# Fitting a minibinder to a DUF1667 protein

How can a small protein grip a surface that mixes charged side chains, oily patches and exposed β-strand backbone? Polar groups that give up water need new partners, while nonpolar groups need a close fit. The target posing this problem is a DUF1667 domain-containing protein from Spirochaetota.

Target sequence: MSEMICITCPLGCHLSIQRISETEISVTGNRCSRGETYAKEELLFPKRVVTTTCRAVGLPAGAQAASLYAPRRVPVRTADAFPKEKIPELLKLAANLEVTLPVRRGEVLVRDALGTGIDLVATRTISCGEPS

Starting binder, 73 residues: DEEELRNLKRVRVKQSGNEIEVLVPPKGAEELADELNWALMLEAEKKGKPVTVVSEIRKLPDWVRIKIRRIEQ

Here is the predicted structure of the unmutated complex.
Amino acid sequence: MSEMICITCPLGCHLSIQRISETEISVTGNRCSRGETYAKEELLFPKRVVTTTCRAVGLPAGAQAASLYAPRRVPVRTADAFPKEKIPELLKLAANLEVTLPVRRGEVLVRDALGTGIDLVATRTISCGEPS
Amino acid sequence: DEEELRNLKRVRVKQSGNEIEVLVPPKGAEELADELNWALMLEAEKKGKPVTVVSEIRKLPDWVRIKIRRIEQ
């Protein structure tokens, strides 16, 4: 038996959870069906949109940024909610990824990451030598 | 802007160890998460001590939960 707080609405119901099997849980304490749905999703199939950064490489000569602090990283995110159990592997993939600049916001950097059907995309346009 | 002030009143923040959890209303929440991640990364890079900033975002009908942690490289 475990507990969790439902955050699907302001009521913040205290949910009591009993795991019956790998694929089945019993939920009580919810005041509406959203609490049960929330608990089942969080425990059985947790998913998150993940944001992180990857190394930027390949800056063109003469495109050196006018800013002293031109980024050496590319911000990235999963295009959709990503299986939580695969996030550690996703972070390792991102840590070893080298992204050639320039990039455009929304550009797919890794298609079908880790066999999930979910892409990893850039969240910001980064051009060489352009001050923001 | 009265709407922005009202939205600030609905923001909840908790910190536990190296993790920060932010609960915000859905309007603009994904953009906020992206901007926070980027800003924290830039600040660390500016100090010459780069870190990887990771955000995990859970989208719900009335809230978005943003969990942010830093991973040193």

All structures and binding effects here are computed estimates, untested by experiment.

The binder begins with its second helix against the target and its third strand paired with target Val49 and Thr51. Each design is made from, and compared with, the best so far, called the reference.

## Design 1

Problem: Are Glu35→Gly, Ile57→Met and Arg69→Leu together favourable for binding?

Solution: No, they are predicted to be strongly unfavourable. Gly35 gives up a salt bridge to target Arg124, and glycine may also loosen the helix. Met57 still touches target Val49 but loses the backbone hydrogen bond to it. Leu69 drops a marginal contact with target Leu91. The blame cannot be divided among the three.

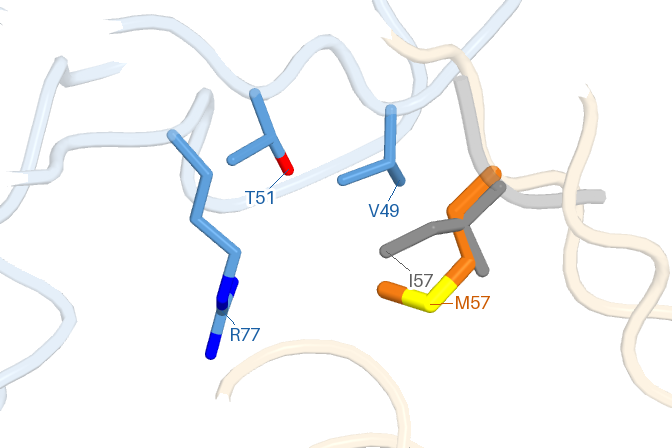
Ile57→Met near target Val49, Thr51 and Arg77, with the old side chain gray, the new one orange and target residues blue. Only one of the repeated predictions is pictured each time, with dashes for its possible hydrogen bonds; the text goes by what most predictions agree on, which may be fewer bonds.

## Design 2

Problem: What does Leu60→Gly do to binding?

Solution: It strengthens predicted binding. Leucine in this loop rests against target Ile7, Thr8 and Tyr38, whereas glycine only grazes Ile7. The binder also loses contacts with target Arg34, but its Leu23, Asn37 and Arg58 gain packing against target Ile5, Thr51 and Ile7, respectively. A smaller, more flexible residue may let its neighbours settle better. This design becomes the reference.

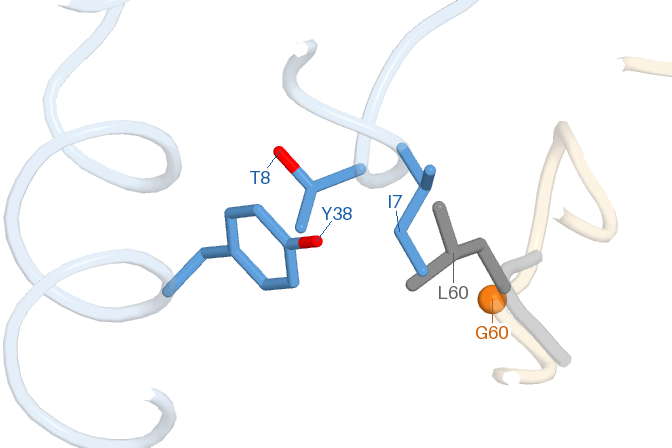
Leu60→Gly beside target Ile7, Thr8 and Tyr38.

## Design 3

Problem: Would a design with Met41→Trp, Val54→Leu, Arg58→Tyr and Arg65→Val bind less well than the reference?

Solution: Yes, far less well in the prediction. Tyr58 loses arginine's salt bridge to target Glu42, and Val65 loses hydrogen bonds to target Tyr38 and the Ile5 backbone. Trp41 adds contact with target Pro71, while Leu54 stays on target Leu91. The added packing apparently cannot repay the lost polar bonds.

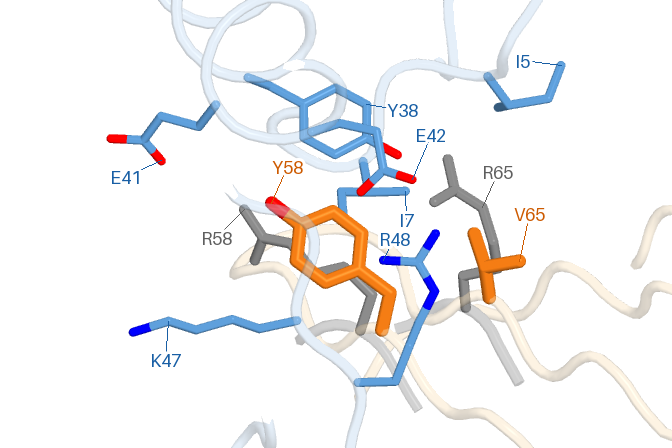
Arg58→Tyr and Arg65→Val near target Ile5, Ile7, Tyr38, Glu42 and Arg48.

## Design 4

Problem: Do Val11→Ala, Ser55→Ala, Arg58→Glu and Gly60→Ser help or harm binding?

Solution: They harm predicted binding. Glu58 gains a salt bridge to target Arg48 but now faces the like charge of Glu42, its former partner, which may be the costlier side of the trade. Ser60 adds a hydrogen bond to the target's Ile7 backbone, Ala55 keeps the strand pairing, and position 11 stays out of steady contact.

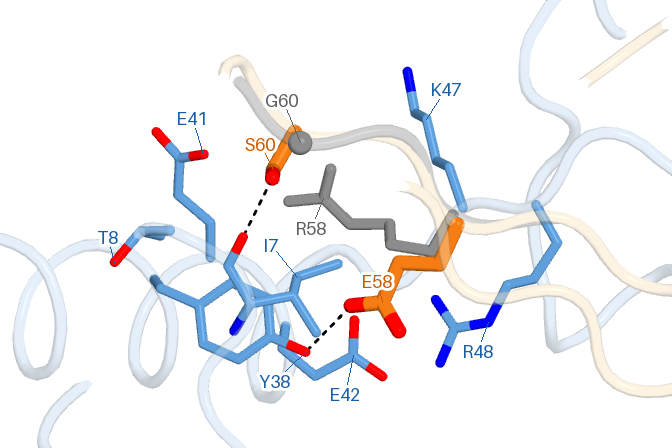
Arg58→Glu and Gly60→Ser near target Ile7, Tyr38, Glu42 and Arg48.

## Design 5

Problem: Is the combination of Glu30→Ala, Asn37→Asp and Val54→Ala favourable?

Solution: No, it is predicted to be very unfavourable, and no reliable bound arrangement emerges. In the reference, Glu30 pairs with target Arg77, Asn37 bonds to the target's Thr51 backbone, and Val54 touches target Leu91. Aspartate lacks asparagine's hydrogen-bond donor, which could matter, but there are no dependable new contacts to judge from.

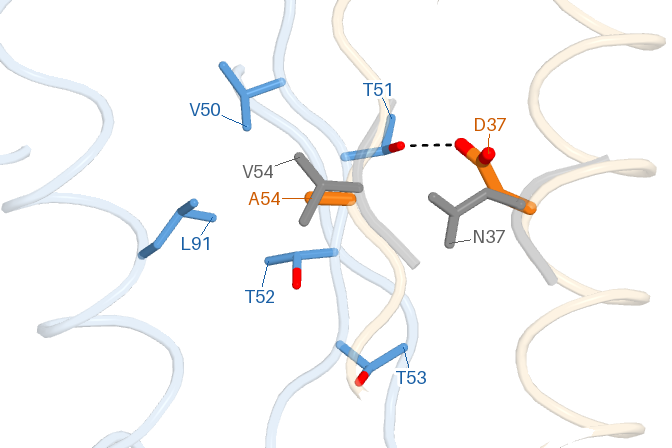
Asn37→Asp and Val54→Ala near target Thr51, Thr52 and Leu91.

## Design 6

Problem: What do Glu56→Gln, Arg58→Lys and Pro61→Arg do to binding?

Solution: They greatly weaken predicted binding. Lys58 keeps the salt bridge to target Glu42 but stops packing against Arg48. Gln56 leaves target Ile87 and bonds to Glu42, while Arg61 loses proline's contact with target Thr8. The binder shifts, breaking its Asn37 bond to the target's Thr51 backbone. Preserving the charge at position 58 is not enough in this combination.

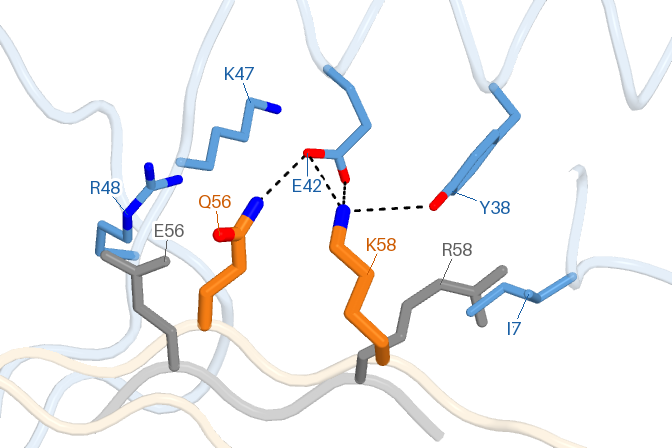
Arg58→Lys and Glu56→Gln near target Ile7, Glu42 and Arg48, with the old binder laid onto the new pose.

## Design 7

Problem: Would the Ala33→Met design bind less well than the reference?

Solution: Yes, it is expected to bind much less well. Alanine on the second helix has no steady target contact, whereas methionine reaches target Arg77. The binder shifts, losing its Asn37 bond to the target's Thr51 backbone and its Trp38 contact with target Thr53. The longer side chain probably pushes the helix out of place.

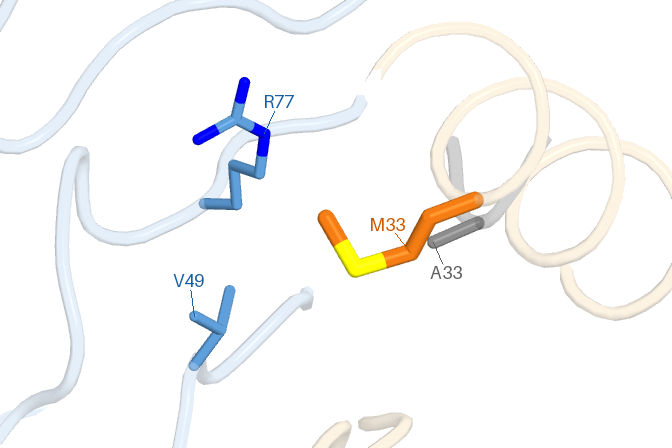
Ala33→Met near target Val49 and Arg77.

## Design 8

Problem: Do Arg12→His, Glu56→Pro, Arg58→Gln and Lys59→Ile help or harm?

Solution: They harm binding in the model. His12 loses a hydrogen bond to the target's Leu11 backbone. Gln58 replaces the salt bridge with neutral hydrogen bonds to target Tyr38 and Glu42. Pro56 leaves target Ile87, and proline generally suits strands poorly. These costs seem to outweigh Ile59's firmer contact with target Val49.

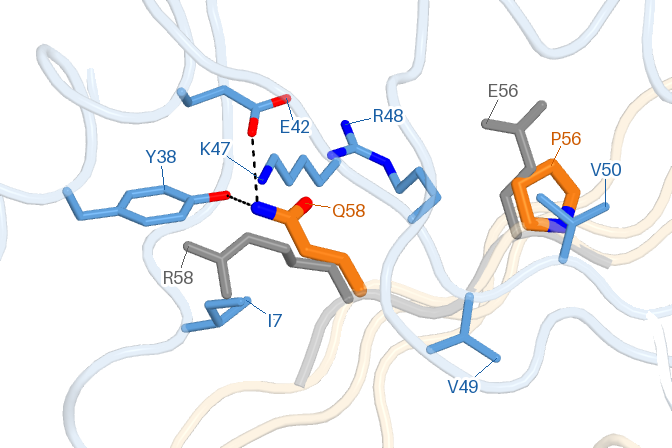
Arg58→Gln and Glu56→Pro near target Tyr38, Glu42, Arg48 and Val49.

## Design 9

Problem: Is Ile57→Met alone a favourable change?

Solution: It is predicted to be neutral. Like isoleucine, methionine lays a nonpolar side chain against target Val49 and keeps the backbone hydrogen bond. The large loss in design 1 therefore probably comes from its other changes or from the combination. The reference stays unchanged.

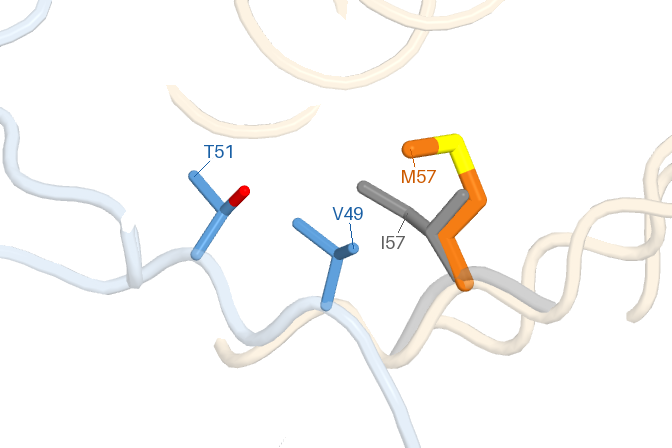
Ile57→Met beside target Val49 and Thr51.

## Design 10

Problem: What do Glu30→Tyr, Val53→Leu, Val54→Gln and Asp62→Ile do to binding?

Solution: They sharply weaken predicted binding. Tyr30 trades the salt bridge with target Arg77 for contact with Val49, and Gln54 loses contact with target Leu91. Leu53 and Ile62 keep much the same contacts as before. Binder Asn37 and Trp38 also lose interactions, suggesting a disturbed helix, though no single cause is isolated.

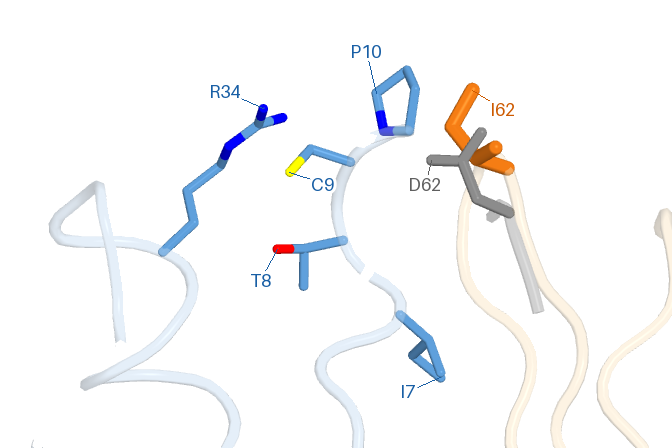
Asp62→Ile near target Thr8, Cys9 and Pro10.

## Design 11

Problem: Would the Asp62→Val design bind less well than the reference?

Solution: No, it is expected to bind about as well. Valine keeps this loop position against target Cys9 and Pro10 and adds Thr8. Aspartate has no salt bridge in the reference, which may explain why its charge is dispensable. The change is not kept.

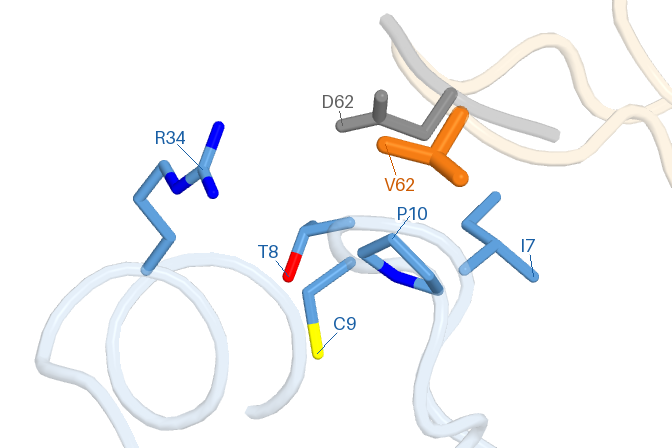
Asp62→Val near target Thr8, Cys9 and Pro10.

## Design 12

Problem: Do Leu23→Met, Val53→Ile and Glu56→Gln help or harm?

Solution: They harm predicted binding. The binder shifts, with Met23 meeting target Pro10 instead of Ile5 and Ile53 pairing with the target's Thr51 backbone. Gln56 leaves target Ile87 for Ile7 and Glu42, while binder Asn37 loses its hold on Thr51. Design 6 also contains Gln56 and shifts, which casts suspicion on that change without isolating it.

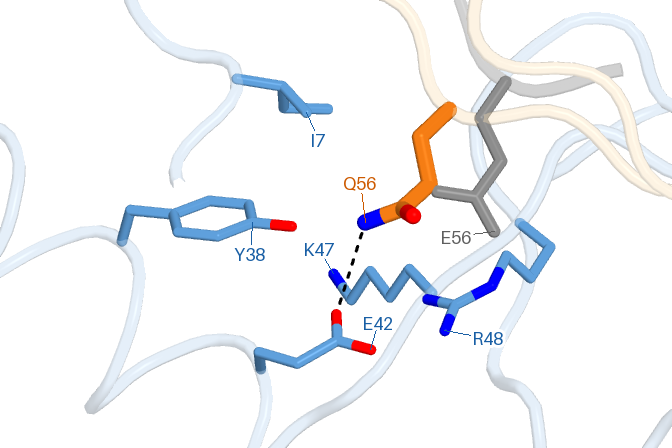
Glu56→Gln near target Ile7, Glu42 and Arg48, with the old binder laid onto the new pose.

## Design 13

Problem: Is Arg10→Val a favourable change?

Solution: No, the prediction is unfavourable. Neither residue, on the binder's first helix, makes steady target contact, yet binder Asn37 and Trp38 lose packing against target Thr51 and Thr53. Direct contacts do not explain this, and an effect through the binder's fold is only a possibility.

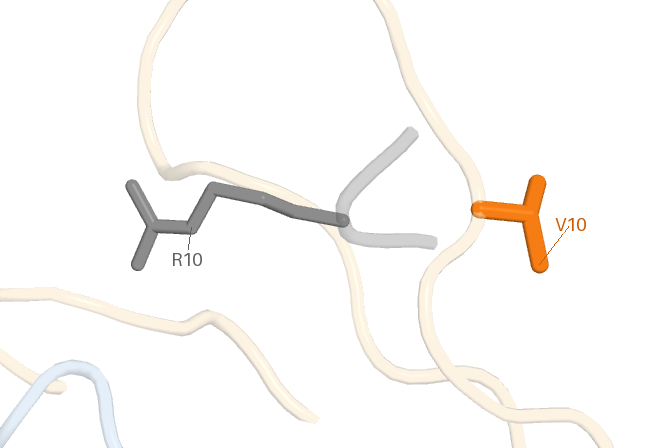
Arg10→Val, with the old binder laid onto the new pose and no target residue close enough to draw.

## Design 14

Problem: What do Leu42→Arg, Pro50→Asp and Pro61→Phe do to binding?

Solution: They strengthen predicted binding. Positions 42 and 50 previously lack steady contacts. Now Arg42 reaches from the helix to bond with the target's Tyr69 backbone and lie against Pro71, while Asp50 forms a salt bridge with target Arg73. Position 61 moves from target Thr8 to Arg34, and binder Glu45 gains a bond to the target's Arg72 backbone. Engaging this target loop plausibly helps, though the credit is shared. This design becomes the reference.

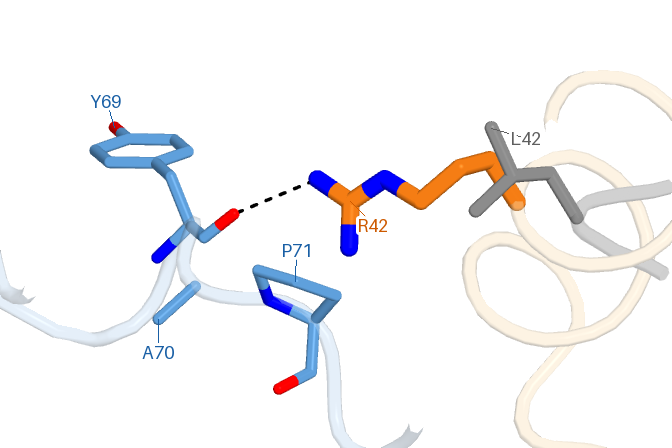
Leu42→Arg beside target Tyr69, Ala70 and Pro71.

## Design 15

Problem: Would a design with Met41→Arg, Asp50→Gly, Lys59→Pro and Phe61→Met bind less well than the reference?

Solution: Yes, far less well by prediction. Arg41 keeps methionine's contacts but brings positive charge beside target Arg73, just as Gly50 removes that residue's salt-bridge partner. This pairing is a plausible culprit. Pro59 loses a faint contact with target Val49 and may distort the strand, while Met61 touches target Thr8 as well as Arg34.

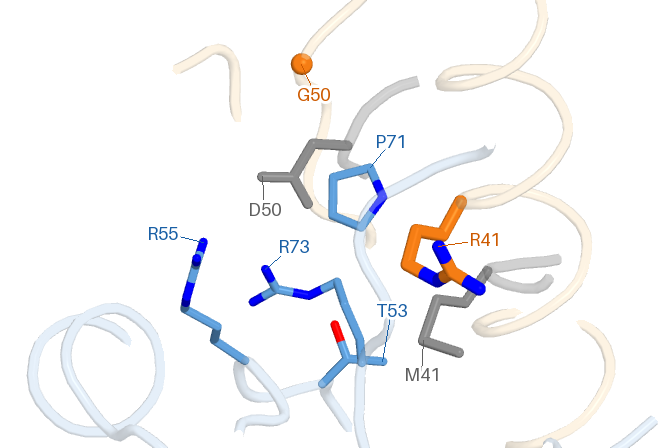
Met41→Arg and Asp50→Gly near target Thr53, Arg55, Pro71 and Arg73.

## Design 16

Problem: Do Glu30→Ile, Lys46→Arg, Val54→Gln and Ser55→Gly help or harm?

Solution: They help predicted binding. Ile30 packs against target Arg77 in place of a salt bridge, and Gln54 keeps contact with target Leu91. Position 46 still has no steady contact. Gly55 retains backbone pairing with target Thr51 but sheds serine's other contacts, perhaps freeing Thr51 for its new hydrogen bond with binder Asn37. Gln54 also appears in design 10, so it is compatible with either outcome. All four changes enter the reference.

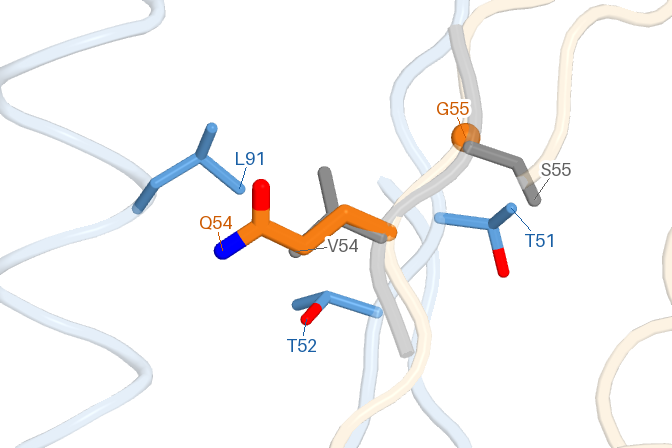
Ser55→Gly and Val54→Gln near target Thr51, Thr52 and Leu91.

## Design 17

Problem: Are Pro26→Ser, Val53→Ile and Asp62→His favourable together?

Solution: They are predicted to be neutral. Position 26 stays out of steady contact, and position 62 only brushes the target before and after. Ile53 loses backbone bonding to target Thr53 but still packs against it and bonds to Thr52, which apparently suffices. The reference stands.

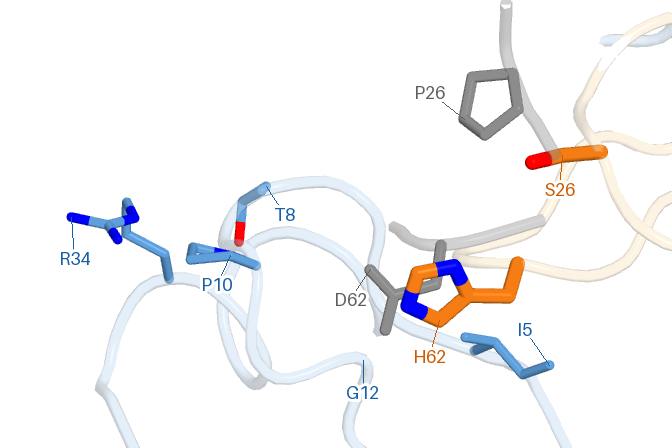
Asp62→His and Pro26→Ser near target Ile5, Thr8, Pro10 and Arg34.

## Design 18

Problem: What does Val53→Ile alone do to binding?

Solution: Nothing notable, as predicted binding holds steady. Isoleucine again packs against target Thr53 without the backbone pairing, and binder Trp63 loses contact with target Cys9 and Pro10. Valine and isoleucine are both β-branched and suit strands, which may explain the tolerance. Valine stays.

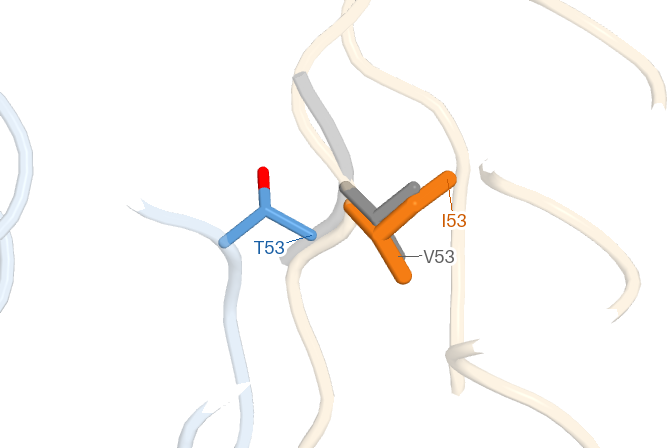
Val53→Ile beside target Thr53.

## Design 19

Problem: Would a design with Thr52→Val, Val53→Ile and Ile57→Met bind less well than the reference?

Solution: No, about as well in the model. Val52, like threonine, only skims the target. Ile53 here keeps its backbone pairing with target Thr53, and Met57 holds target Val49 while losing contact with Thr51. The preserved strand pairing probably accounts for the even result, and none of the changes is kept.

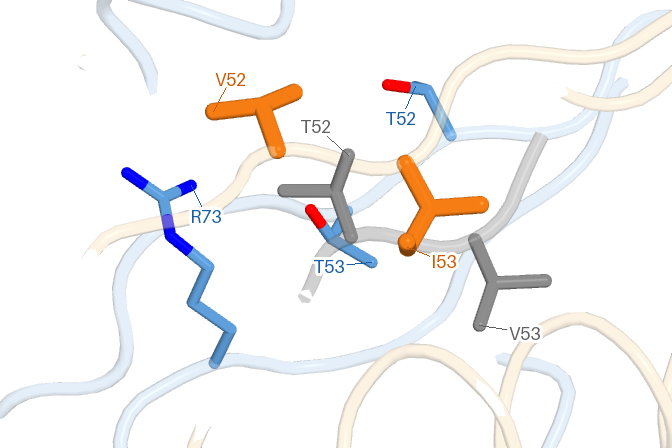
Val53→Ile and Thr52→Val near target Thr52, Thr53 and Arg73.

## The final design

Design 16 is the best overall, with a confidently modelled interface and far better predicted binding than the start. It carries Glu30→Ile, Leu42→Arg, Lys46→Arg, Pro50→Asp, Val54→Gln, Ser55→Gly, Leu60→Gly and Pro61→Phe.

Final sequence: DEEELRNLKRVRVKQSGNEIEVLVPPKGAIELADELNWALMREAERKGKDVTVQGEIRKGFDWVRIKIRRIEQ

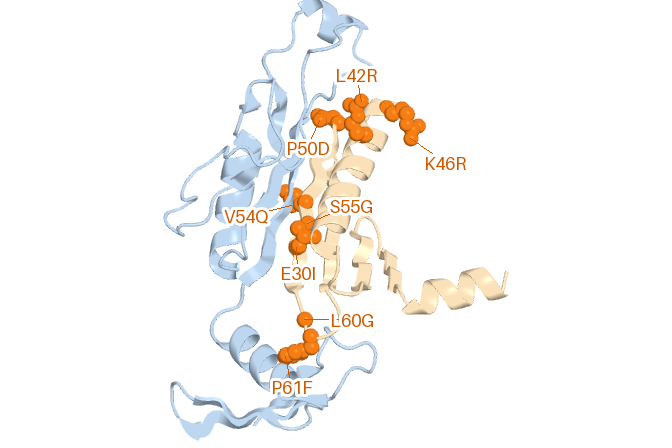
The final complex, with the target pale blue, the binder pale orange and side chains that differ from the start as orange spheres.

## What this target wants

The predictions favor a binder strand whose positions 53, 55 and 57 pair with the backbone of target Thr53, Thr51 and Val49. Valine or isoleucine suits 53, glycine fits 55, and isoleucine or methionine suits 57. Binder Glu56 pairs with target Arg48, and Arg58 with target Glu41 and Glu42. Every design replacing either fares worse, though always with other changes.

On the binder's helix, the predictions favor acidic Asp34 and Glu35 opposite target Arg77 and Arg124, and an amide at 37 for target Thr51 and Thr52. Bulky, uncharged Trp38 and Met41 cover the patch around target Pro71 and Pro75, while long, polar Arg42 and Glu45 reach the backbone of the neighbouring target loop. In the binder's own loop, glycine is preferred to leucine at 60, and 62 is tolerant.

The predictions argue against bulk at binder position 33 and valine at 10, each unfavourable alone. With less certainty, they also discourage positive charge at 41, proline within the pairing strand, and loss of the acid at 35.